# Mutational analysis of a minibinder designed against a bacterial dUTP diphosphatase

Target, dUTP diphosphatase: MKTKLDVKVKLLNGAAKAPAKAHSCDAGWDIFSSEPCVVGPGETKVIKTGIALEIPHGWYGQIKSRSGLGAKGLIVTAGVVDSGYRGEVGVVVVNGNRGPEGSFSFKAGDKIAQMVFLPVPEVEINLTESLAASARGHGGFGSTGR

Starting minibinder: VEEVIDRFVRAYLRNPNGDPEDFFEAFLRWYFRRRRRPGESDEEYERRMDENRPRYRRIFLRLLRRRERQ

Modelled complex:
């Protein structure tokens, strides 16, 4: 039985679009630009989405590159959208292309990234002097009996 | 400089759904980023770009109009 996550979306302006799936089996939800922009060669830019999200406690949104844009050198470098964040979602991209021929141009409503929703487990970090042996079988720190 | 501006004009023309002003501004950022002076403050850098913007925009628009006639 699959968990159904209720994520609320607020559109902050008339150019914003709610996240959408192309196919029901996809893990990612398309994220759209709310503004025209050009990401020139070697640039880092934050692209505005015009959306704010209410992600349920215990979950977060991870912004990821779309494979087509990623293959052409547009890399999403951040980030995490926490369940408590109510501000505008921004998509941080880097254009890895070196020359003007590799510029990316977007209009409002263009797909720029995707978002996957992931659980946030409760984590306790415990300091230790030793680690258990693992089935990987490489004793890279001189484990006896390996 | 005019050859570099023309490369950005051509990049716009390959993506005609974009705004030519956005491609011009991408040129300006690219051109001046590569020519940042040692020790130049952010304010000095922006001022230098602003001082040159009108001249380079005129060249960009002239090259764009020329290529649109072809």
């Amino acid at each position: 039985m699959k968990t159904k996550l209720d994520v609320k979306v607020k559109l902050l302006n008339g150019a914003a679009k709610a996240p959408a799936k192309a196919h029901s089996c996809d893990a990612g939800w398309d994220i759209f630009s709310s503004e025209p922009c050009v990401v020139g060669p070697g640039e880092t830019k934050v692209i505005k989405t015009g959306i704010a999200l209410e992600i349920p406690h215990g979950w977060y949104g991870q912004i990821k590159s779309r494979s087509g844009l990623g293959a052409k050198g547009l890399i999403v470098t951040a980030g995490v959208v926490d369940s408590g964040y109510r501000g505008e979602v921004g998509v941080v991209v880097v254009n890895g292309n070196r020359g003007p021929e590799g510029s990316f141009s977007f209009k409002a409503g263009d797909k720029i990234a995707q978002m996957v929703f992931l659980p946030v487990p409760e984590v306790e970090i415990n300091l230790t002097e030793s680690l258990a042996a693992s089935a990987r079988g490489h004793g890279g720190f001189g484990s006896t009996g390996r | 400089v005019e050859e570099v501006i023309d490369r950005f004009v051509r990049a716009y023309l390959r993506n005609p759904n974009g705004d030519p002003e956005d491609f011009f501004e991408a040129f300006l950022r690219w051109y001046f980023r590569r020519r940042r002076r040692p020790g130049e403050s952010d304010e000095e850098y922006e001022r230098r770009m602003d001082e040159n913007r009108p001249r380079y925009r005129r060249i960009f628009l002239r090259l764009l109009r020329r290529r649109e006639r072809q």

All structures and binding effects described here are computed predictions, not measurements.

## 1. R7Q, D22I, A26N

The starting design is the first parent. Its R7 (helix 1) lies against target P100 and forms a salt bridge with target E101, while its D22 and A26 (helix 2) rest on target V38. With R7Q, D22I and A26N, predicted binding is greatly reduced, and no reliable complex emerges. Losing the charge pair or crowding V38 with asparagine could be responsible.

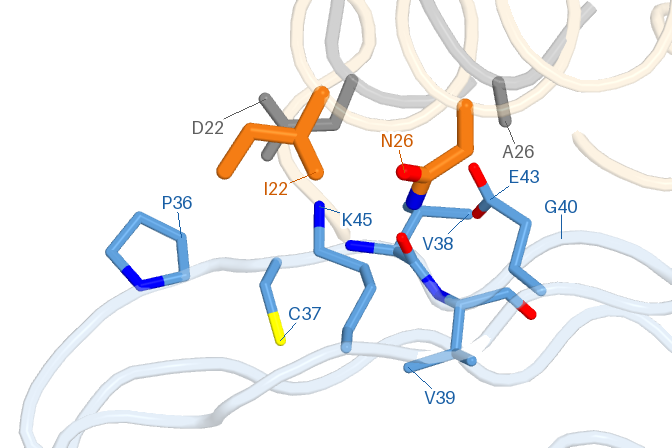
Binder A26N and D22I are overlaid on the parent's pose near target V38 and E43, with old side chains gray, new ones orange and target residues blue. Throughout, dashed lines are the polar contacts of just the one model drawn; only those that persist from model to model count as bonds in the text.

## 2. A26F, R29F, R33G

These mutations lie in helix 2, where A26 touches target V38, R29 pairs with target E43 and hydrogen-bonds to the V38 backbone, and R33 hydrogen-bonds to the backbone of target P41. The variant ranks far lower, with no dependable pose. Neither phenylalanine nor glycine can reproduce the arginines' polar bonds, and F26 may be too bulky.

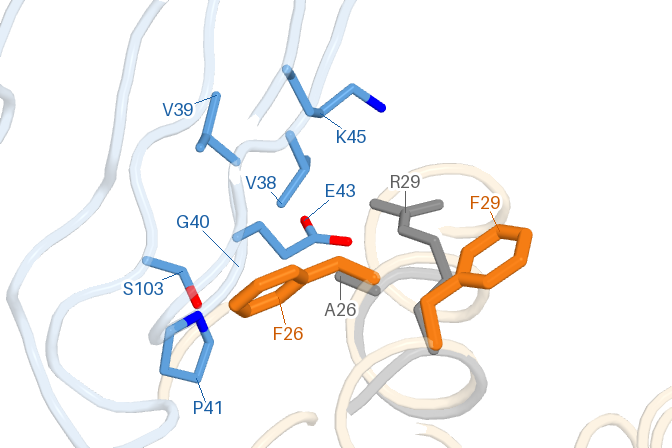
Binder A26F and R29F are superimposed on the parent's pose near target V38, E43 and K45.

## 3. D22L, F23W, F27M

In helix 2, D22 contacts target V38, F23 contacts target V38 and S105, and F27 has no persistent partner. The modelled interface improves, and this variant becomes the parent.

L22 spreads over target P36, C37 and V38, W23 additionally reaches target S103, and M27 makes no lasting contact. Binder A11 and W30 settle against target P100, although N15 leaves target S105. Exchanging a carboxylate for leucine on a nonpolar patch and enlarging the aromatic ring both plausibly help, but their contributions are not separated.

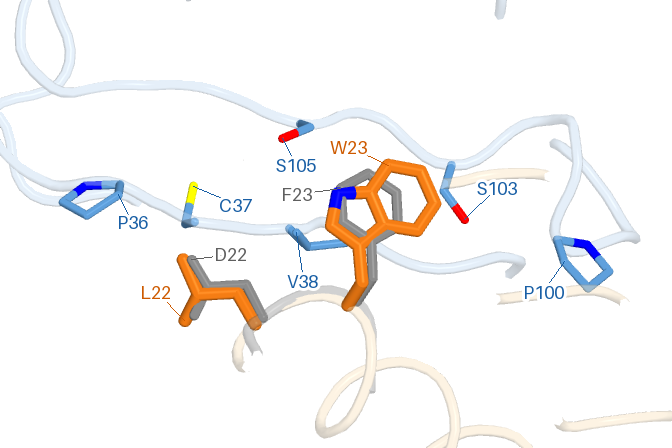
Binder F23W and D22L are shown with target P36, C37, V38, S103 and S105.

## 4. G18A, D19P, E46Q

G18, in the loop between helices 1 and 2, grazes target S105; neither its neighbor D19 nor E46 in helix 3 steadily touches the target. Predicted binding is improved, and all three mutations are carried into the new parent.

P19 sits on target P36, A18 lightly brushes target P36–V38, S105 and F106, and Q46 has no partner. Binder N15 gains a backbone hydrogen bond to target S105, and N17 rests on target S105 and F106. The A11 contact fades, and R29 loses its bond to the target V38 backbone. Alanine and proline restrict backbone motion, so they may hold the loop in a shape that fits.

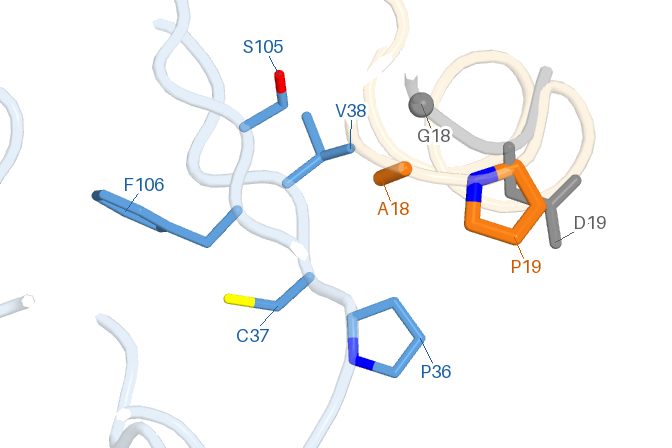
Binder G18A and D19P are shown beside target P36, S105 and F106.

## 5. F8M, P19Y, L22I

F8 in helix 1 lies against target P41 and P100, while P19 and L22 now share target P36. The modelled interaction gets weaker. Y19 and I22 both retain P36, but M8 only skims P100, and binder N15 and N17 lose their grip around target S105. New contacts from binder A11 and M27 to target P100 apparently cannot offset the missing ring and the shifted loop.

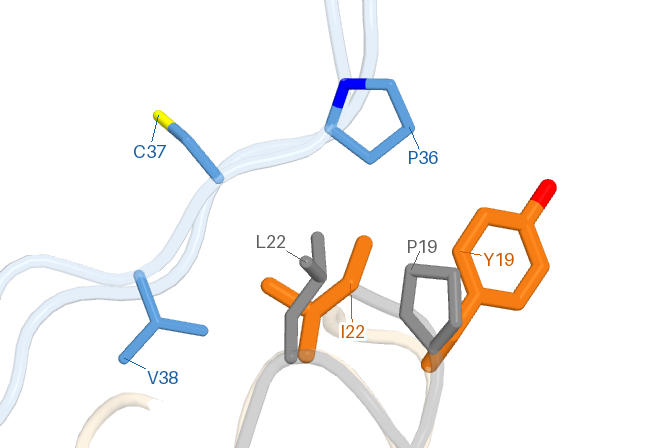
Binder L22I and P19Y are shown against target P36, C37 and V38.

## 6. P19A, E21R, R66E

P19 contacts target P36, whereas E21 (helix 2) and R66 (helix 3) have no steady partners. This combination is computed to be unfavorable. A19 no longer holds P36, and R21 and E66 add no contacts. Loss of the proline's packing and rigidity is the simplest explanation, though the charge reversals could act indirectly.

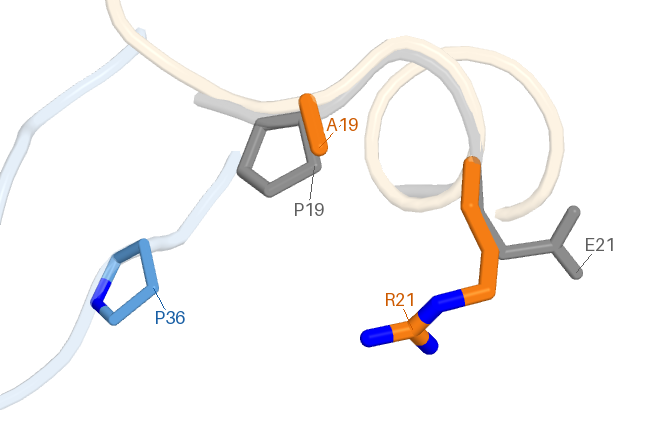
Binder P19A and E21R are shown near target P36.

## 7. A11G, N17D, A26G

A11 in helix 1 grazes target P100, loop residue N17 rests on target S105 and F106, and A26 touches target V38. The variant ranks lower than the parent. Both glycines lose contact with the target and may loosen their helices. D17 keeps F106 and forms a salt bridge with target K107, but it also approaches target D110, whose like charge may cancel the benefit.

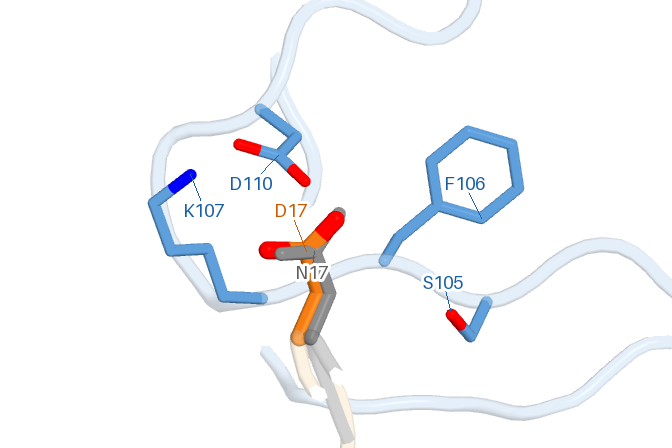
Binder N17D is shown among target S105, F106, K107 and D110.

## 8. L22W, W23V, R29H

In the parent, L22 touches target P36, W23 spans target V38, S103 and S105, and R29 pairs with target E43. The modelled interface deteriorates sharply, leaving the binder's placement uncertain. Valine probably cannot cover the tryptophan's footprint, W22 may be oversized, and a mostly neutral histidine is a poor partner for glutamate.

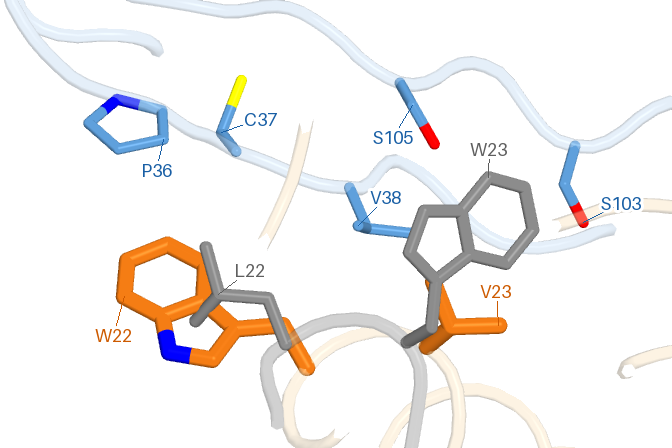
Binder W23V and L22W are shown with target P36, V38, S103 and S105.

## 9. F8S, A18W, W30L

F8 and W30 (helix 2) both lie against target P41 and P100, and A18 lightly touches the target between V38 and F106. Predicted binding is much reduced, and no trustworthy pose is found. Flat aromatic rings pack well against proline, so removing both probably strips this patch of its cover. W18 may also lack room.

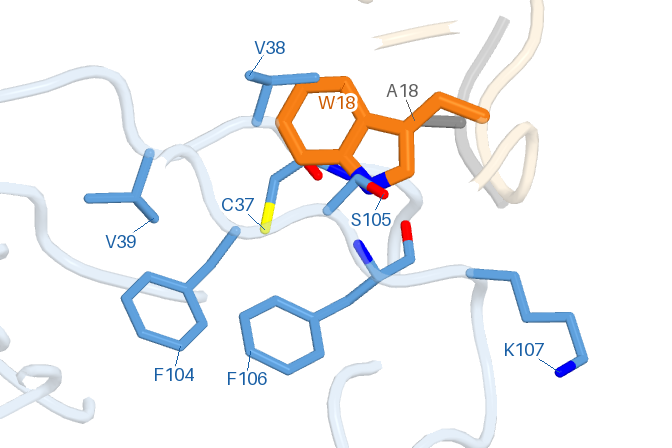
Binder A18W is placed on the parent's pose near target C37, V38, S105 and F106.

## 10. A26T, R34E, E43A

A26 rests on target V38; binder R34 (helix 2) and binder E43 (helix 3) make no lasting target contacts. Predicted binding is essentially unchanged, and the parent is retained. T26 still touches V38, suggesting room for a modestly larger side chain, while E34 and A43 remain without partners.

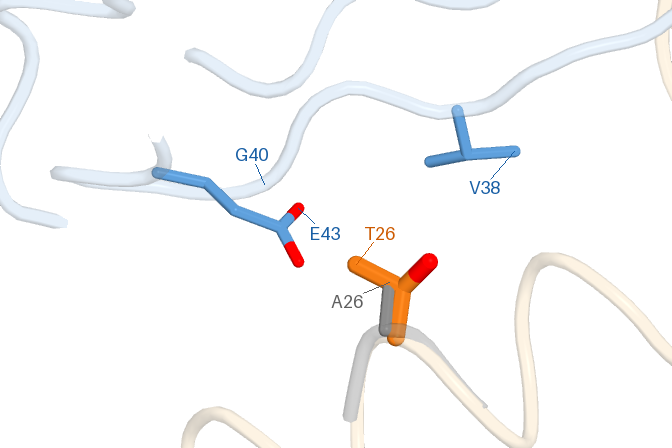
Binder A26T is shown beside target V38, G40 and E43.

## 11. F8D, N17Q, A18L

F8 covers target P41 and P100, N17 contacts target S105 and F106, and A18 brushes the adjoining surface. The variant ranks far lower and yields no reliable complex. Aspartate would put a charge against nonpolar proline rings, near the acidic target E101, and the longer loop side chains may not fit.

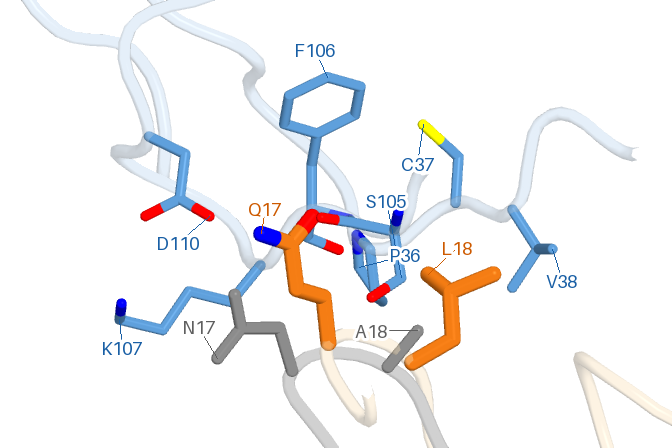
Binder A18L and N17Q are overlaid on the parent's pose near target V38, S105 and F106.

## 12. N15M, F24L, N52K

Loop residue N15 hydrogen-bonds to target S105, in part through the backbone, while F24 (helix 2) and N52 (helix 3) lack steady target contacts. The variant ranks about level with the parent and is not adopted. M15 preserves the backbone bond and leans on target F104, and binder N17 gains a hydrogen bond to target D110. These additions may balance the lost side-chain bond. L24 and K52 contribute no contacts.

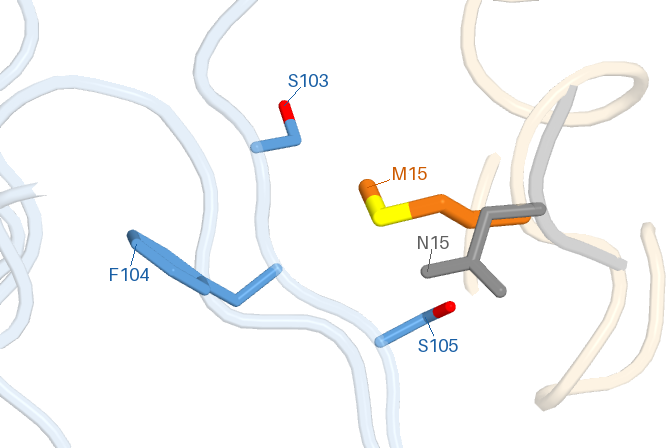
Binder N15M is shown with target S103, F104 and S105.

## 13. R7N, F8R, L22Y

R7 engages target P100 and E101, F8 covers target P41 and P100, and L22 touches target P36. These mutations are computed to be strongly unfavorable, and the pose is unresolved. Arginine at position 8 is unlikely to replace both the R7 salt bridge and the phenylalanine's packing, and Y22 adds bulk that may be hard to accommodate.

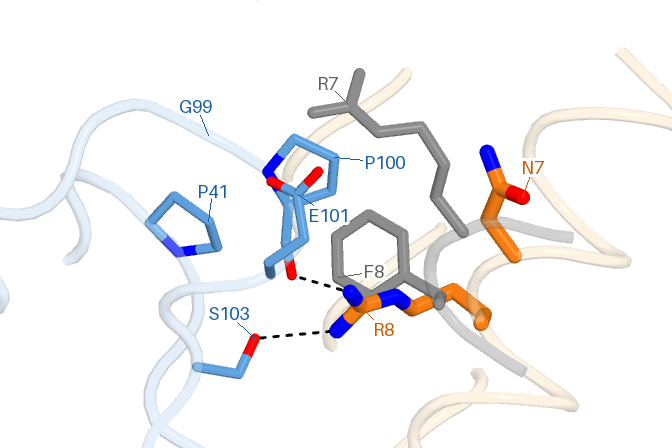
Binder F8R and R7N are shown near target P41, P100 and E101.

## 14. F8W, N17Y, W30M

F8 and W30 share target P41 and P100, and N17 lies on target S105 and F106. The modelled interaction gets much weaker. W8 retains only P100, yet M30 keeps both prolines, Y17 adds a backbone hydrogen bond to S105, and binder A11 and A18 gain contacts. A poorer fit over the prolines is possible, but the contacts do not explain so large a drop.

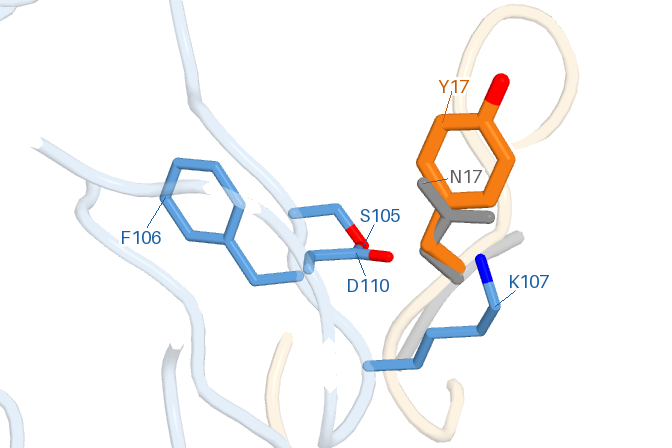
Binder N17Y is shown with target S105, F106, K107 and D110.

## 15. A18F, R29Y, R33Y

A18 skims the target around V38 and S105, R29 pairs with target E43, and R33 bonds to the backbone of target P41. Predicted binding is heavily reduced, with no dependable placement of the binder. Tyrosine cannot form the salt bridge, and F18, like the other large residues tried there, may push the loop away.

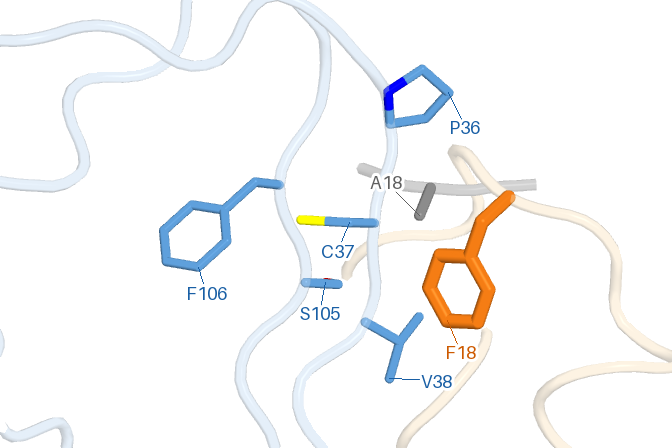
Binder A18F is shown near target P36, C37, V38, S105 and F106.

## 16. R7L, A11V, L22T

R7 contacts target P100 and pairs with target E101, A11 grazes P100, and L22 rests on target P36. The modelled interface deteriorates. L7 keeps P100 without the salt bridge, V11 reaches P100 and E101, and T22 trades P36 for target C37 and V38. Binder F8 loses target P41, and N15 its backbone bond to target S105. These losses seem to outweigh new hydrogen bonds from binder N17 and R29 to the target backbone.

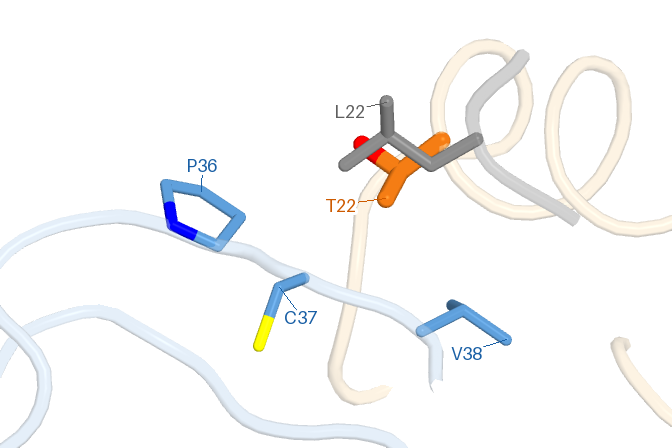
Binder L22T is shown against target P36, C37 and V38.

## 17. F8I, L22Y, W23D

F8 lies on target P41 and P100, L22 on target P36, and W23 across target V38, S103 and S105. The variant ranks far below the parent, without a credible pose. Aspartate would leave V38 poorly covered and bring a charge against it, although I8 and Y22 may share responsibility.

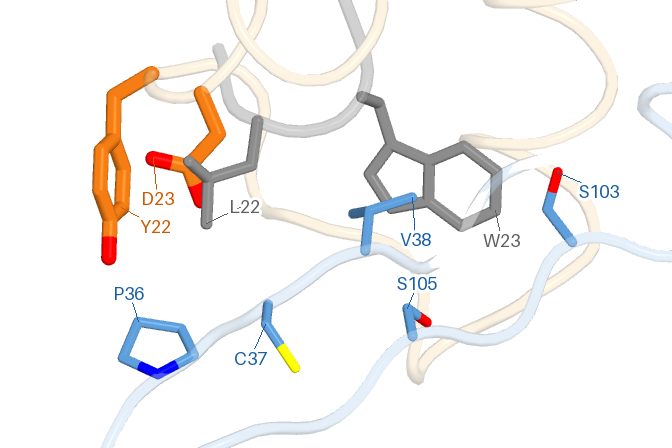
Binder L22Y and W23D are superimposed on the parent's pose near target P36, V38 and S105.

## 18. R7K, F8P, A18R

R7 pairs with target E101, F8 covers target P41 and P100, and A18 brushes the region around target S105. The modelled interaction becomes far weaker. K7 and P8 touch only P100, so keeping the positive charge does not preserve the salt bridge here. R18 contacts S105, while binder N15 and N17 lose their interactions with it. Proline probably distorts helix 1, and arginine may displace the loop.

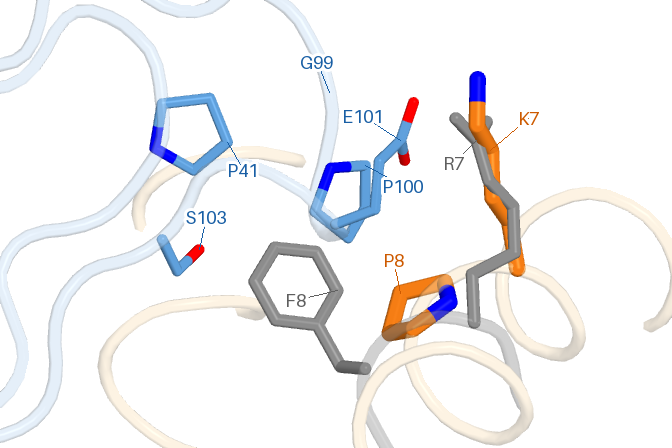
Binder R7K and F8P are shown with target P41, P100 and E101.

## 19. A18T, R29H, R33S

A18 lightly touches target P36–V38, S105 and F106, R29 pairs with target E43, and R33 bonds to the target P41 backbone. Predicted binding is reduced. H29 and S33 make no steady contacts. T18 presses on S105 and F106, binder N15 loses its backbone bond, and N17 shifts to hydrogen-bond with S105 and touch target K107. The missing arginine interactions and the rearranged loop are both plausible causes.

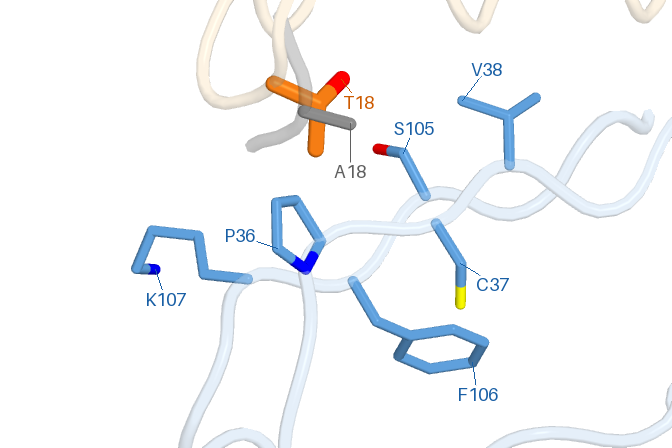
Binder A18T is shown near target V38, S105, F106 and K107.

## Final design and preferences of the target

Variant 4 is the best overall. It carries G18A, D19P, D22L, F23W, F27M and E46Q, ranks far higher than the starting design, and has a confidently predicted interface.

Final sequence: VEEVIDRFVRAYLRNPNAPPELWFEAMLRWYFRRRRRPGESDEEYQRRMDENRPRYRRIFLRLLRRRERQ

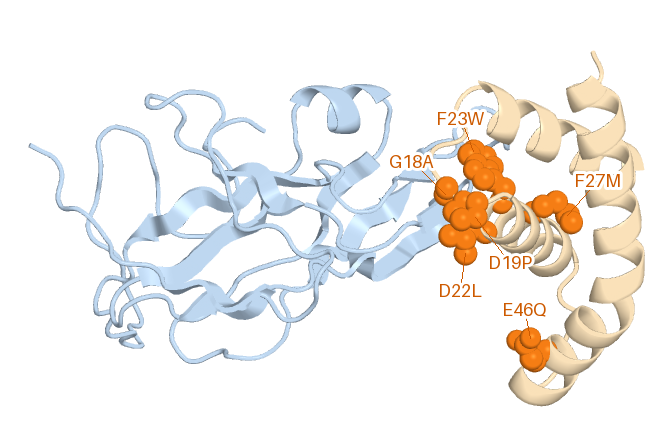
The final complex is shown with the target in pale blue, the binder in pale orange and the side chains that differ from the start as orange spheres.

Because mutations were tested in groups, preferences at single positions are inferences. The predictions favor aromatic cover of the target's exposed nonpolar residues, with binder F8 and W30 on target P41 and P100, and W23 across target V38, S103 and S105. Target P36 is best served by binder P19 and L22. Position 26 suits alanine or threonine, and position 18 suits alanine, which appears to let binder N15 and N17 settle against target S105. Position 15 accepts methionine with its backbone bond intact.

Binder arginines supply further polar anchors: R7 to target E101, R29 to target E43 and R33 to the target P41 backbone. The predictions disfavor variants that replace these arginines or F8, shrink W23, enlarge A18, put large rings at 22 or 26, or introduce glycine into the contacting helices.